The target is a DUF5615 domain-containing protein, or possibly a single domain of it. The site in question combines a polar helical surface with part of a strand, several loops and the end of the chain, so it offers both charged side chains and nonpolar patches.

Target sequence: MRFLIDADLPYSLADILSRYGHEAIRVRDTLGSATDEEVFDYANRNECIVVTRDLGFAEDFMKKRGFGLLLVRLPYYFTANRIKKIFVEFLKEVNINELVNSITVLELGRYRIKKLLTP

The binder is a nanobody (VHH), which starts as: QVQLVESGGGLVQAGGSLRLSCAASGYTSDIFYMGWYRQAPGKERELVAGIYIRRGTTYYADSVKGRFTISRDNAKNTVYLQMNSLKPEDTAVYYCAARTFGYKPKEYWGQGTQVTVSS

Here is the predicted structure of the unmutated complex.
């Protein structure tokens, strides 16, 4: 699976995804100071799961029915290390193919999946 | 504009097979996704299968996994739905849909093709 990681998340999430055999692209490294439109278009053209903490972007992504998005909804005061541990546990539990055609919300102790290409 | 034309529907006995085709014409360069939906009388339309054009990532509804296969012609702009082990519950009008790239993606629908599975 290919992932596009927003700049508001720990850089080490890309390394974790790579260790699980995925392609990981950071928005900052590939797109620089991209607009929401540019991020959305890049992710869909390249079939990337967007990983973000931005609720507004996620809501717009859902309305536009993009390729797939993982919304990280963890307390702002969590350390990068704590976020990484939660992310590792998520990757052990999730069927990665369920991230396609969905918005997945990662919370402490659970995740929820909503499909995008429904009638 | 994009036009979608479905074909391959018909009457088949339970356990049989059909192959649906969806040909896209017109301005097709911005299509990033093509999919099959179905609607039985008195029921809501449901997503059956989809394919993302760039990398060929596929999606299937749980009710059809292992029985249906979506594929794309290498010449582009045509997708197929191979339907095996058909059941009476698969009886529906099958619609092809396409979505385009961009911040304001467009959605196009075919007119539908009837599939009837007799017991």
């Amino acid at each position: 699976m290919r992932f596009l990681i927003d700049a508001d998340l720990p850089y080490s999430l890309a390394d974790i995804l790579s260790r699980y055999g995925h392609e990981a692209i950071r928005v900052r490294d590939t797109l620089g100071s991209a607009t929401d439109e540019e991020v959305f278009d890049y992710a869909n053209r390249n079939e990337c799961i967007v990983v973000t903490r931005d609720l507004g972007f996620a809501e717009d992504f859902m309305k536009k029915r993009g390729f797939g998005l993982l919304l990280v909804r963890l307390p702002y005061y969590f350390t990068a290390n704590r976020i990484k541990k939660i992310f590792v546990e998520f990757l052990k539990e999730v069927n990665i193919n369920e991230l396609v055609n969905s918005i997945t919300v990662l919370e402490l102790g659970r995740y929820r999946i909503k499909k995008l290409l429904t009638p | 504009q994009v036009q979608l034309v479905e074909s391959g529907g018909g009457l088949v006995q339970a356990g049989g097979s059909l192959r649906l085709s969806c040909a896209a014409s017109g301005y097709t360069s911005d299509i990033f996704y093509m999919g099959w939906y179905r609607q039985a009388p008195g029921k809501e339309r449901e997503l059956v299968a989809g394919i993302y054009i760039r990398r060929g990532t596929t999606y299937y509804a749980d009710s059809v996994k292992g029985r249906f296969t979506i594929s794309r012609d290498n010449a582009k702009n045509t997708v197929y739905l191979q339907m095996n082990s058909l059941k009476p519950e698969d009886t529906a009008v099958y619609y092809c849909a396409a979505r385009t790239f961009g911040y304001k993606p467009k959605e196009y629908w075919g007119q539908g093709t009837q599939v009837t599975v007799s017991s």

Residues are numbered sequentially along each chain, without an antibody numbering scheme. Every structure is predicted and every effect comes from comparing those predictions, so nothing here is measured. Each step applies one or two mutations to the parent, the best binder so far.

Step 1 makes Y52D in CDR2 and F101H in CDR3. With the parent as the baseline, the pair lowers predicted affinity. In the parent, Y52 lies against target E47, F67 and V100, while F101 rests on target R45. The variant has no reliable pose, so its contacts are unknown. Putting an aspartate beside a glutamate and two nonpolar residues is plausibly costly, but its effect cannot be separated from that of F101H.

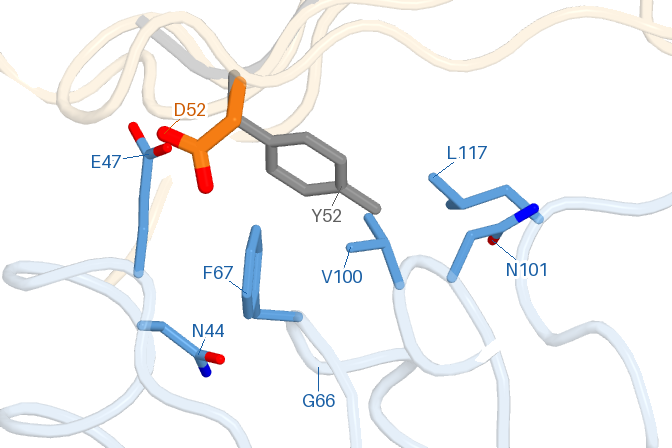
Y52D laid onto the parent's pose near target E47, F67 and V100, with the old side chain gray, the new one orange and target residues blue. Each close-up shows one of several predicted models, with close polar atoms joined by dashes; the text counts only contacts that most of the models share.

Step 2 combines Y52S and R55L, both in CDR2. Compared with the parent, this binder shows a loss of predicted affinity. The parent's R55 touches target R2 and E47 and forms a salt bridge with target E23. Leucine cannot make that bridge, and serine offers far less surface than the ring at 52. Either might matter, but the variant cannot be placed with confidence.

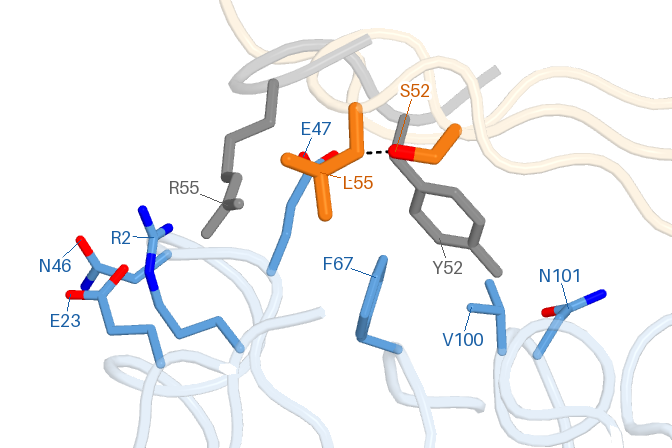
R55L and Y52S, with target R2, E23, E47, F67 and V100.

Step 3 pairs Y52D with Y59D. For binding to the target, the pair is predicted to be detrimental. Binder Y59, also in CDR2, normally leans on target N101 and K115. Again no dependable pose emerges. Trading two rings for short, charged side chains probably removes packing, and carboxylates are expensive to pull out of water.

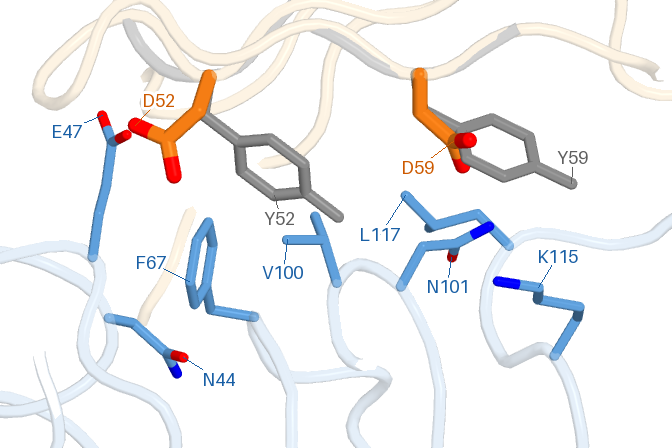
Y52D and Y59D laid onto the parent's pose, near target E47, F67, V100, N101 and K115.

Step 4 tries I53V and R55M in CDR2. Predicted binding afterward is about unchanged, and the parent stays. Binder position 53 only grazes target E47 with either side chain. M55 keeps the packing and backbone hydrogen bond with target E47, but loses both the salt bridge to target E23 and the close approach to the positive target R2. A lost attraction and a relieved repulsion may roughly cancel.

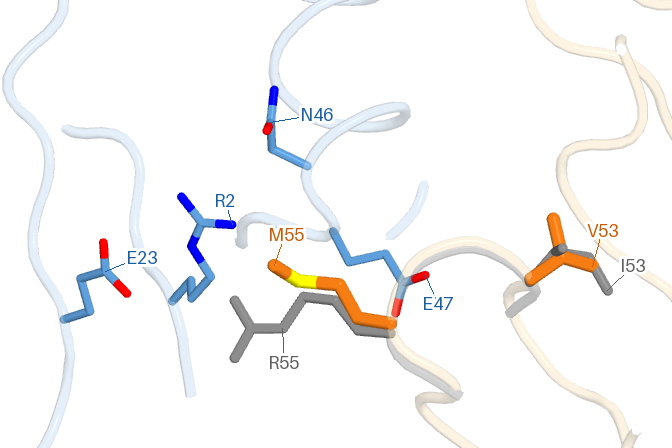
R55M and I53V beside target R2, E23, N46 and E47.

Step 5 brings Y52F and Y59V. Placed in the parent, they shift predicted binding favorably, and both are carried forward. F52 covers target E47, F67 and V100 as tyrosine did, suggesting that this packing needs only the ring. V59 keeps target N101 and exchanges target K115 for V100, a natural partner for a small nonpolar side chain. Elsewhere, framework L47 gains a backbone-to-backbone hydrogen bond with target L117, and binder R55 loses its salt bridge. Neither mutation can claim the gain alone.

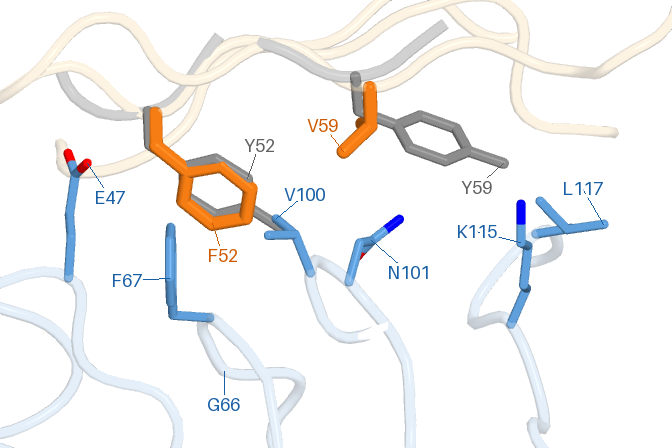
Y52F and Y59V among target E47, F67, V100, N101 and K115.

Step 6 makes F32Y in CDR1 and Y103F in CDR3. Under these mutations the interface is expected to become stronger, and the variant becomes the parent. Y32 sits against target N44, as F32 did. Y103 had packed against target E37 and K64 and hydrogen bonded to target D60 and K64, whereas F103 merely brushes target E37 and D41. Binder T57 adds a backbone hydrogen bond to target E47, but with other packing lost as well, the contacts do not readily explain the gain.

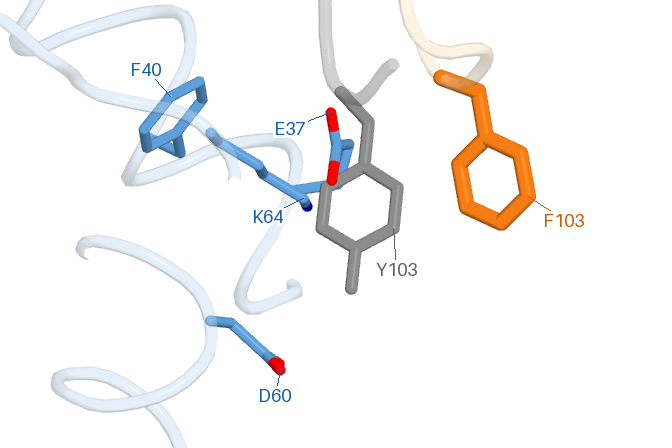
Y103F with target E37, F40, D60 and K64.

Step 7 tests Y32F with R55S. Against the parent, the pair sharply lowers predicted affinity and leaves no trustworthy pose. In the parent, Y32 meets target N44, and R55 reaches across target R2 and E47. Serine may be too short to cover that surface, though the missing hydroxyl at 32 could also contribute.

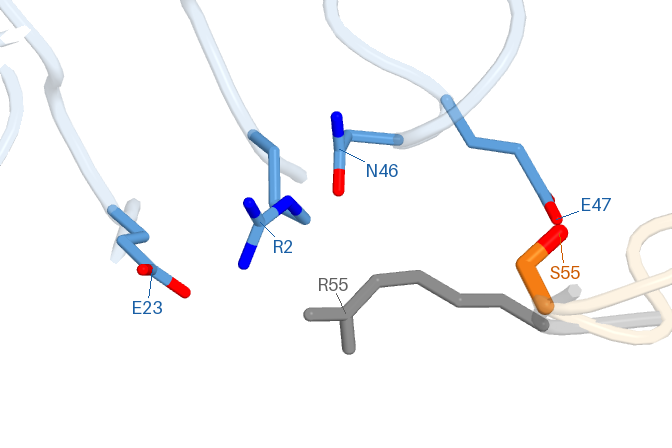
R55S laid onto the parent's pose, near target R2, E23, N46 and E47.

Step 8 introduces T57L in CDR2 and R99I in CDR3. Compared with the parent, this binder shows a large loss of predicted affinity. T57 does two jobs, hydrogen bonding to target E47 while nestling against target F67 and V100. R99 lies along target R65 and bonds to its backbone despite their like charges. The new pose is uncertain, but neither replacement side chain can form hydrogen bonds, a likely part of the cost.

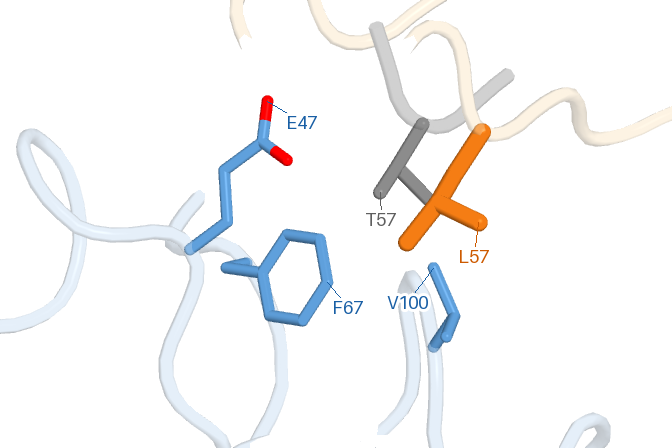
T57L next to target E47, F67 and V100.

Step 9 is the single mutation R55F. For binding to the target it is predicted to be beneficial, and it joins the parent. F55 keeps the backbone hydrogen bond to target E47 and the packing against target R2 and E47, and it adds target N46. The ring probably helps by covering this patch without holding a positive charge beside an arginine. Removing the charge may not be enough, since the variant with methionine in step 4 brings no gain.

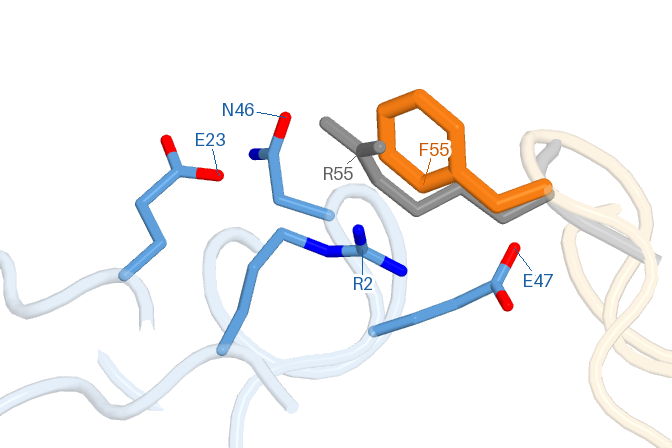
R55F with target R2, E23, N46 and E47.

Step 10 tries Y32F by itself. Predicted binding after this mutation is reduced, so tyrosine stays. In the current parent, Y32 both touches target N44 and hydrogen bonds to it. Phenylalanine keeps only the packing, and binder T57 also loses its backbone bond to target E47. In this background, the hydroxyl seems useful as a polar partner for the target's asparagine.

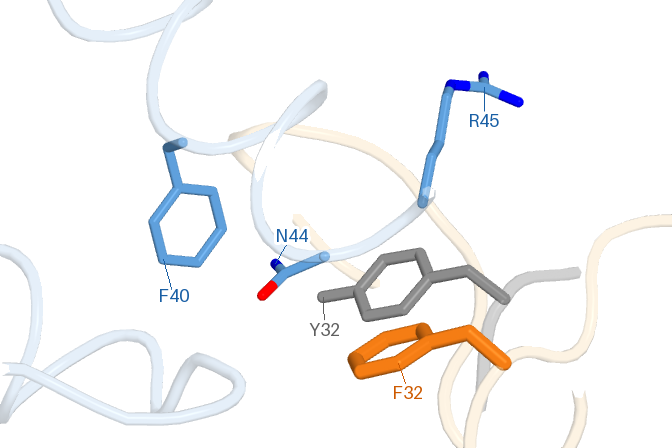
Y32F near target F40, N44 and R45.

Step 11 makes F101T in CDR3. Placed in the parent, it leaves predicted binding about where it was and is not adopted. F101 rests on target D41 and R45. Threonine still touches the aspartate and now hydrogen bonds to the arginine, which also gains a salt bridge with binder D30. These polar gains may be offset by the loss of the ring and of binder R99's bond to the backbone of target R65.

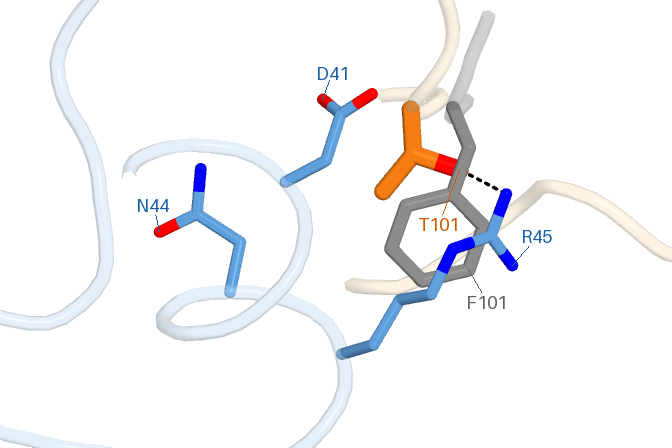
F101T beside target D41, N44 and R45.

Step 12 combines Y32S and F55Y. Under this pair the interface is expected to become much weaker. S32 has no lasting contact with the target, giving up both the packing and the hydrogen bond at target N44, while Y55 reproduces the contacts of F55. That points toward the missing ring at 32, although a cost from the new hydroxyl at 55 cannot be excluded.

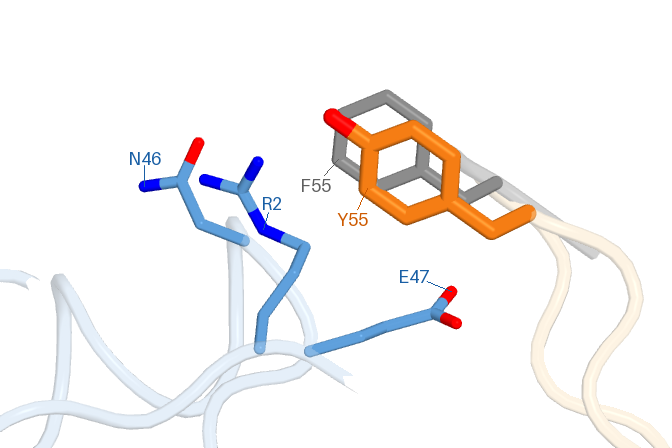
F55Y with target R2, N46 and E47.

Step 13 puts Y32F and F101T together. With the parent as the baseline, they raise predicted affinity, and both are kept. F32 gives up the hydrogen bond to target N44 but packs against it and target G66. T101 now hydrogen bonds to target D41 and N44 and touches target R45, and the salt bridge from binder D30 to that arginine reappears.

In this same parent, one of these mutations alone is unfavorable and the other neutral, so the gain belongs to the combination. A reasonable reading is that threonine takes over as the polar partner of target N44, leaving position 32 free to concentrate on packing.

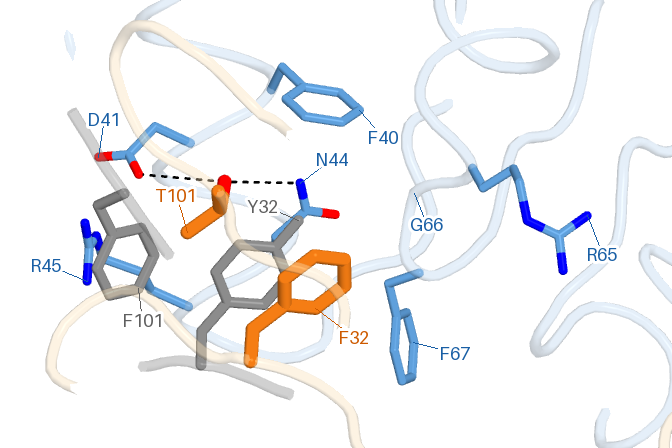
F101T and Y32F among target D41, N44, R45 and G66.

Step 14 makes S29D and Y33G in CDR1. Compared with the parent, this binder shows a large loss of predicted affinity. Direct contacts explain little, because S29 only skims target R45 and Y33 has no stable contact in this parent, nor does either replacement. However, binder F32 loses target G66, and framework Y37 loses target R65 and P119. Glycine may loosen the loop and disturb its neighbors, though the aspartate could share the blame.

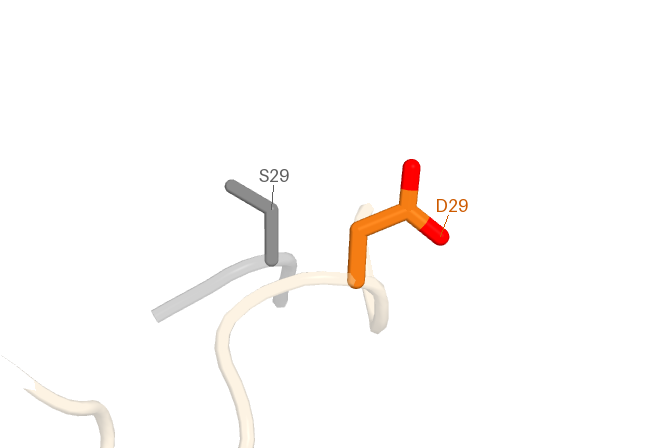
S29D, with no target residue close enough to be drawn.

Step 15 pairs F55T in CDR2 with G102K in CDR3. For binding to the target, the pair is predicted to be strongly detrimental. T55 adds a hydrogen bond to target E47 but no longer covers target R2 and N46, and binder T57 loses a hydrogen bond to target E47 and its contact with target F67. G102 had bonded through its backbone to target D41, while K102 holds no steady contact. Lysine may not suit a backbone shape that glycine adopts easily, so both loops could be paying a price.

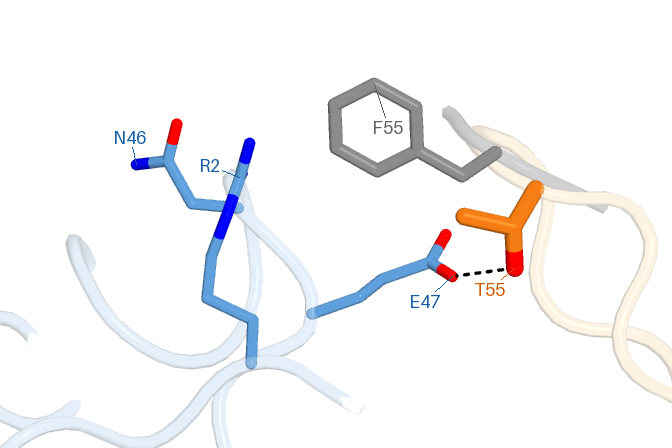
F55T near target R2, N46 and E47.

Step 16 tries D30S in CDR1 and K104S in CDR3. Predicted binding after these mutations is reduced. Serine at 30 loses the salt bridge to target R45, whereas position 104 has no consistent target contact before or after. The lost charge pair is the likelier cause, although neither mutation is tested alone.

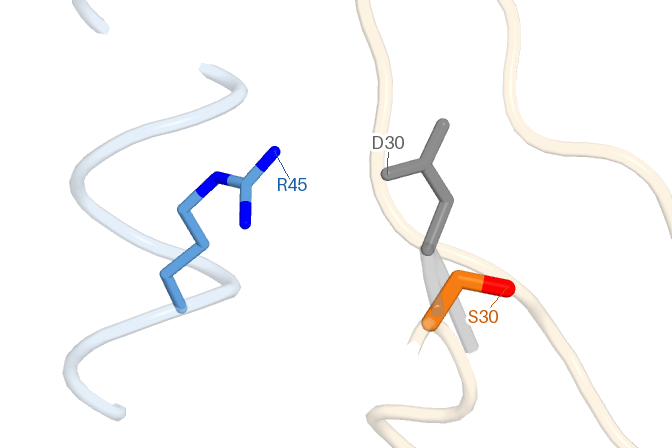
D30S beside target R45.

Step 17 brings F55N in CDR2 and E107V in CDR3. Placed in the parent, they shift predicted binding unfavorably. N55 holds on to target E47 but, like threonine, leaves target R2 and N46. V107 touches target P119 in place of the glutamate's salt bridge to target R65, and binder Y37 and R99 lose their hydrogen bonds to that arginine too. One new nonpolar contact seems too little to repay these losses.

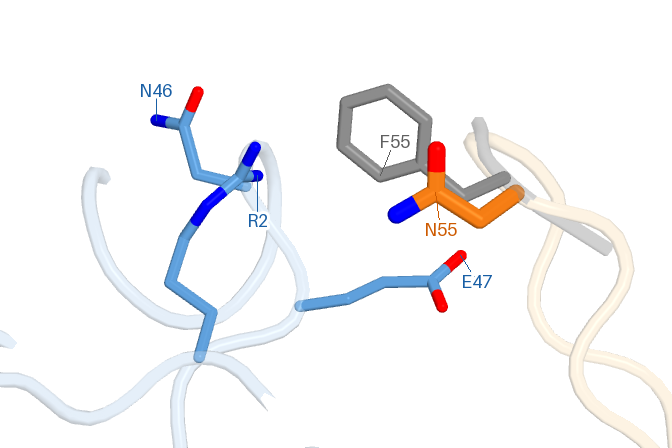
F55N with target R2, N46 and E47.

The best design overall is the one from step 13, which is predicted to bind far better than the start and has a confidently modelled interface. It carries Y52F, R55F, Y59V, F101T and Y103F, with position 32 back at its original phenylalanine.

Its sequence is: QVQLVESGGGLVQAGGSLRLSCAASGYTSDIFYMGWYRQAPGKERELVAGIFIRFGTTVYADSVKGRFTISRDNAKNTVYLQMNSLKPEDTAVYYCAARTTGFKPKEYWGQGTQVTVSS

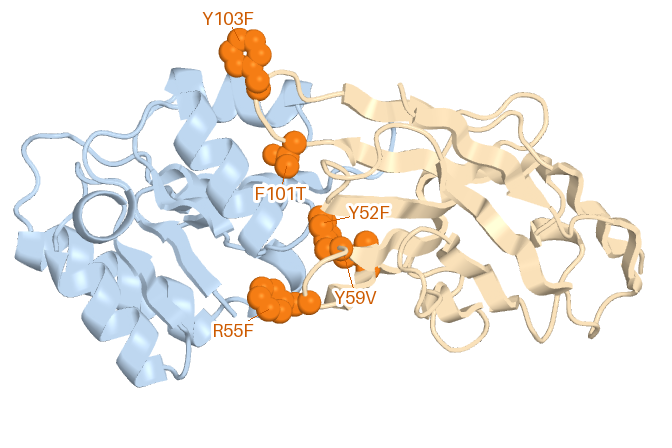
The whole final complex, with the target pale blue, the binder pale orange and side chains that differ from the start as orange spheres.

So what does this target want from a binder? In CDR2, the predictions favor largely nonpolar cover: phenylalanine at 52 over target E47, F67 and V100, another at 55 over target R2, N46 and E47, and valine at 59 against target V100 and N101. Threonine at 57 supplies both packing and a hydrogen bond.

Along the target helix bearing D41, N44 and R45, they favor a ring at binder position 32 accompanied by polar partners: aspartate at 30, threonine at 101 and the backbone of glycine 102. Positions 32 and 101 are best chosen together, since either can provide the hydrogen bond to target N44. Binder Y37, R99 and E107 surround target R65 with polar contacts, while the binder's framework residues Y37, R45, L47 and W109 hold the target's tail at L117 and P119.

The predictions disfavor variants with small polar residues at binder positions 32, 52 or 55, with purely nonpolar side chains at 57, 99 or 107, or without D30, Y33 or G102. These warnings come from paired mutations, so each is a reason for caution about a position and falls short of a verdict on it.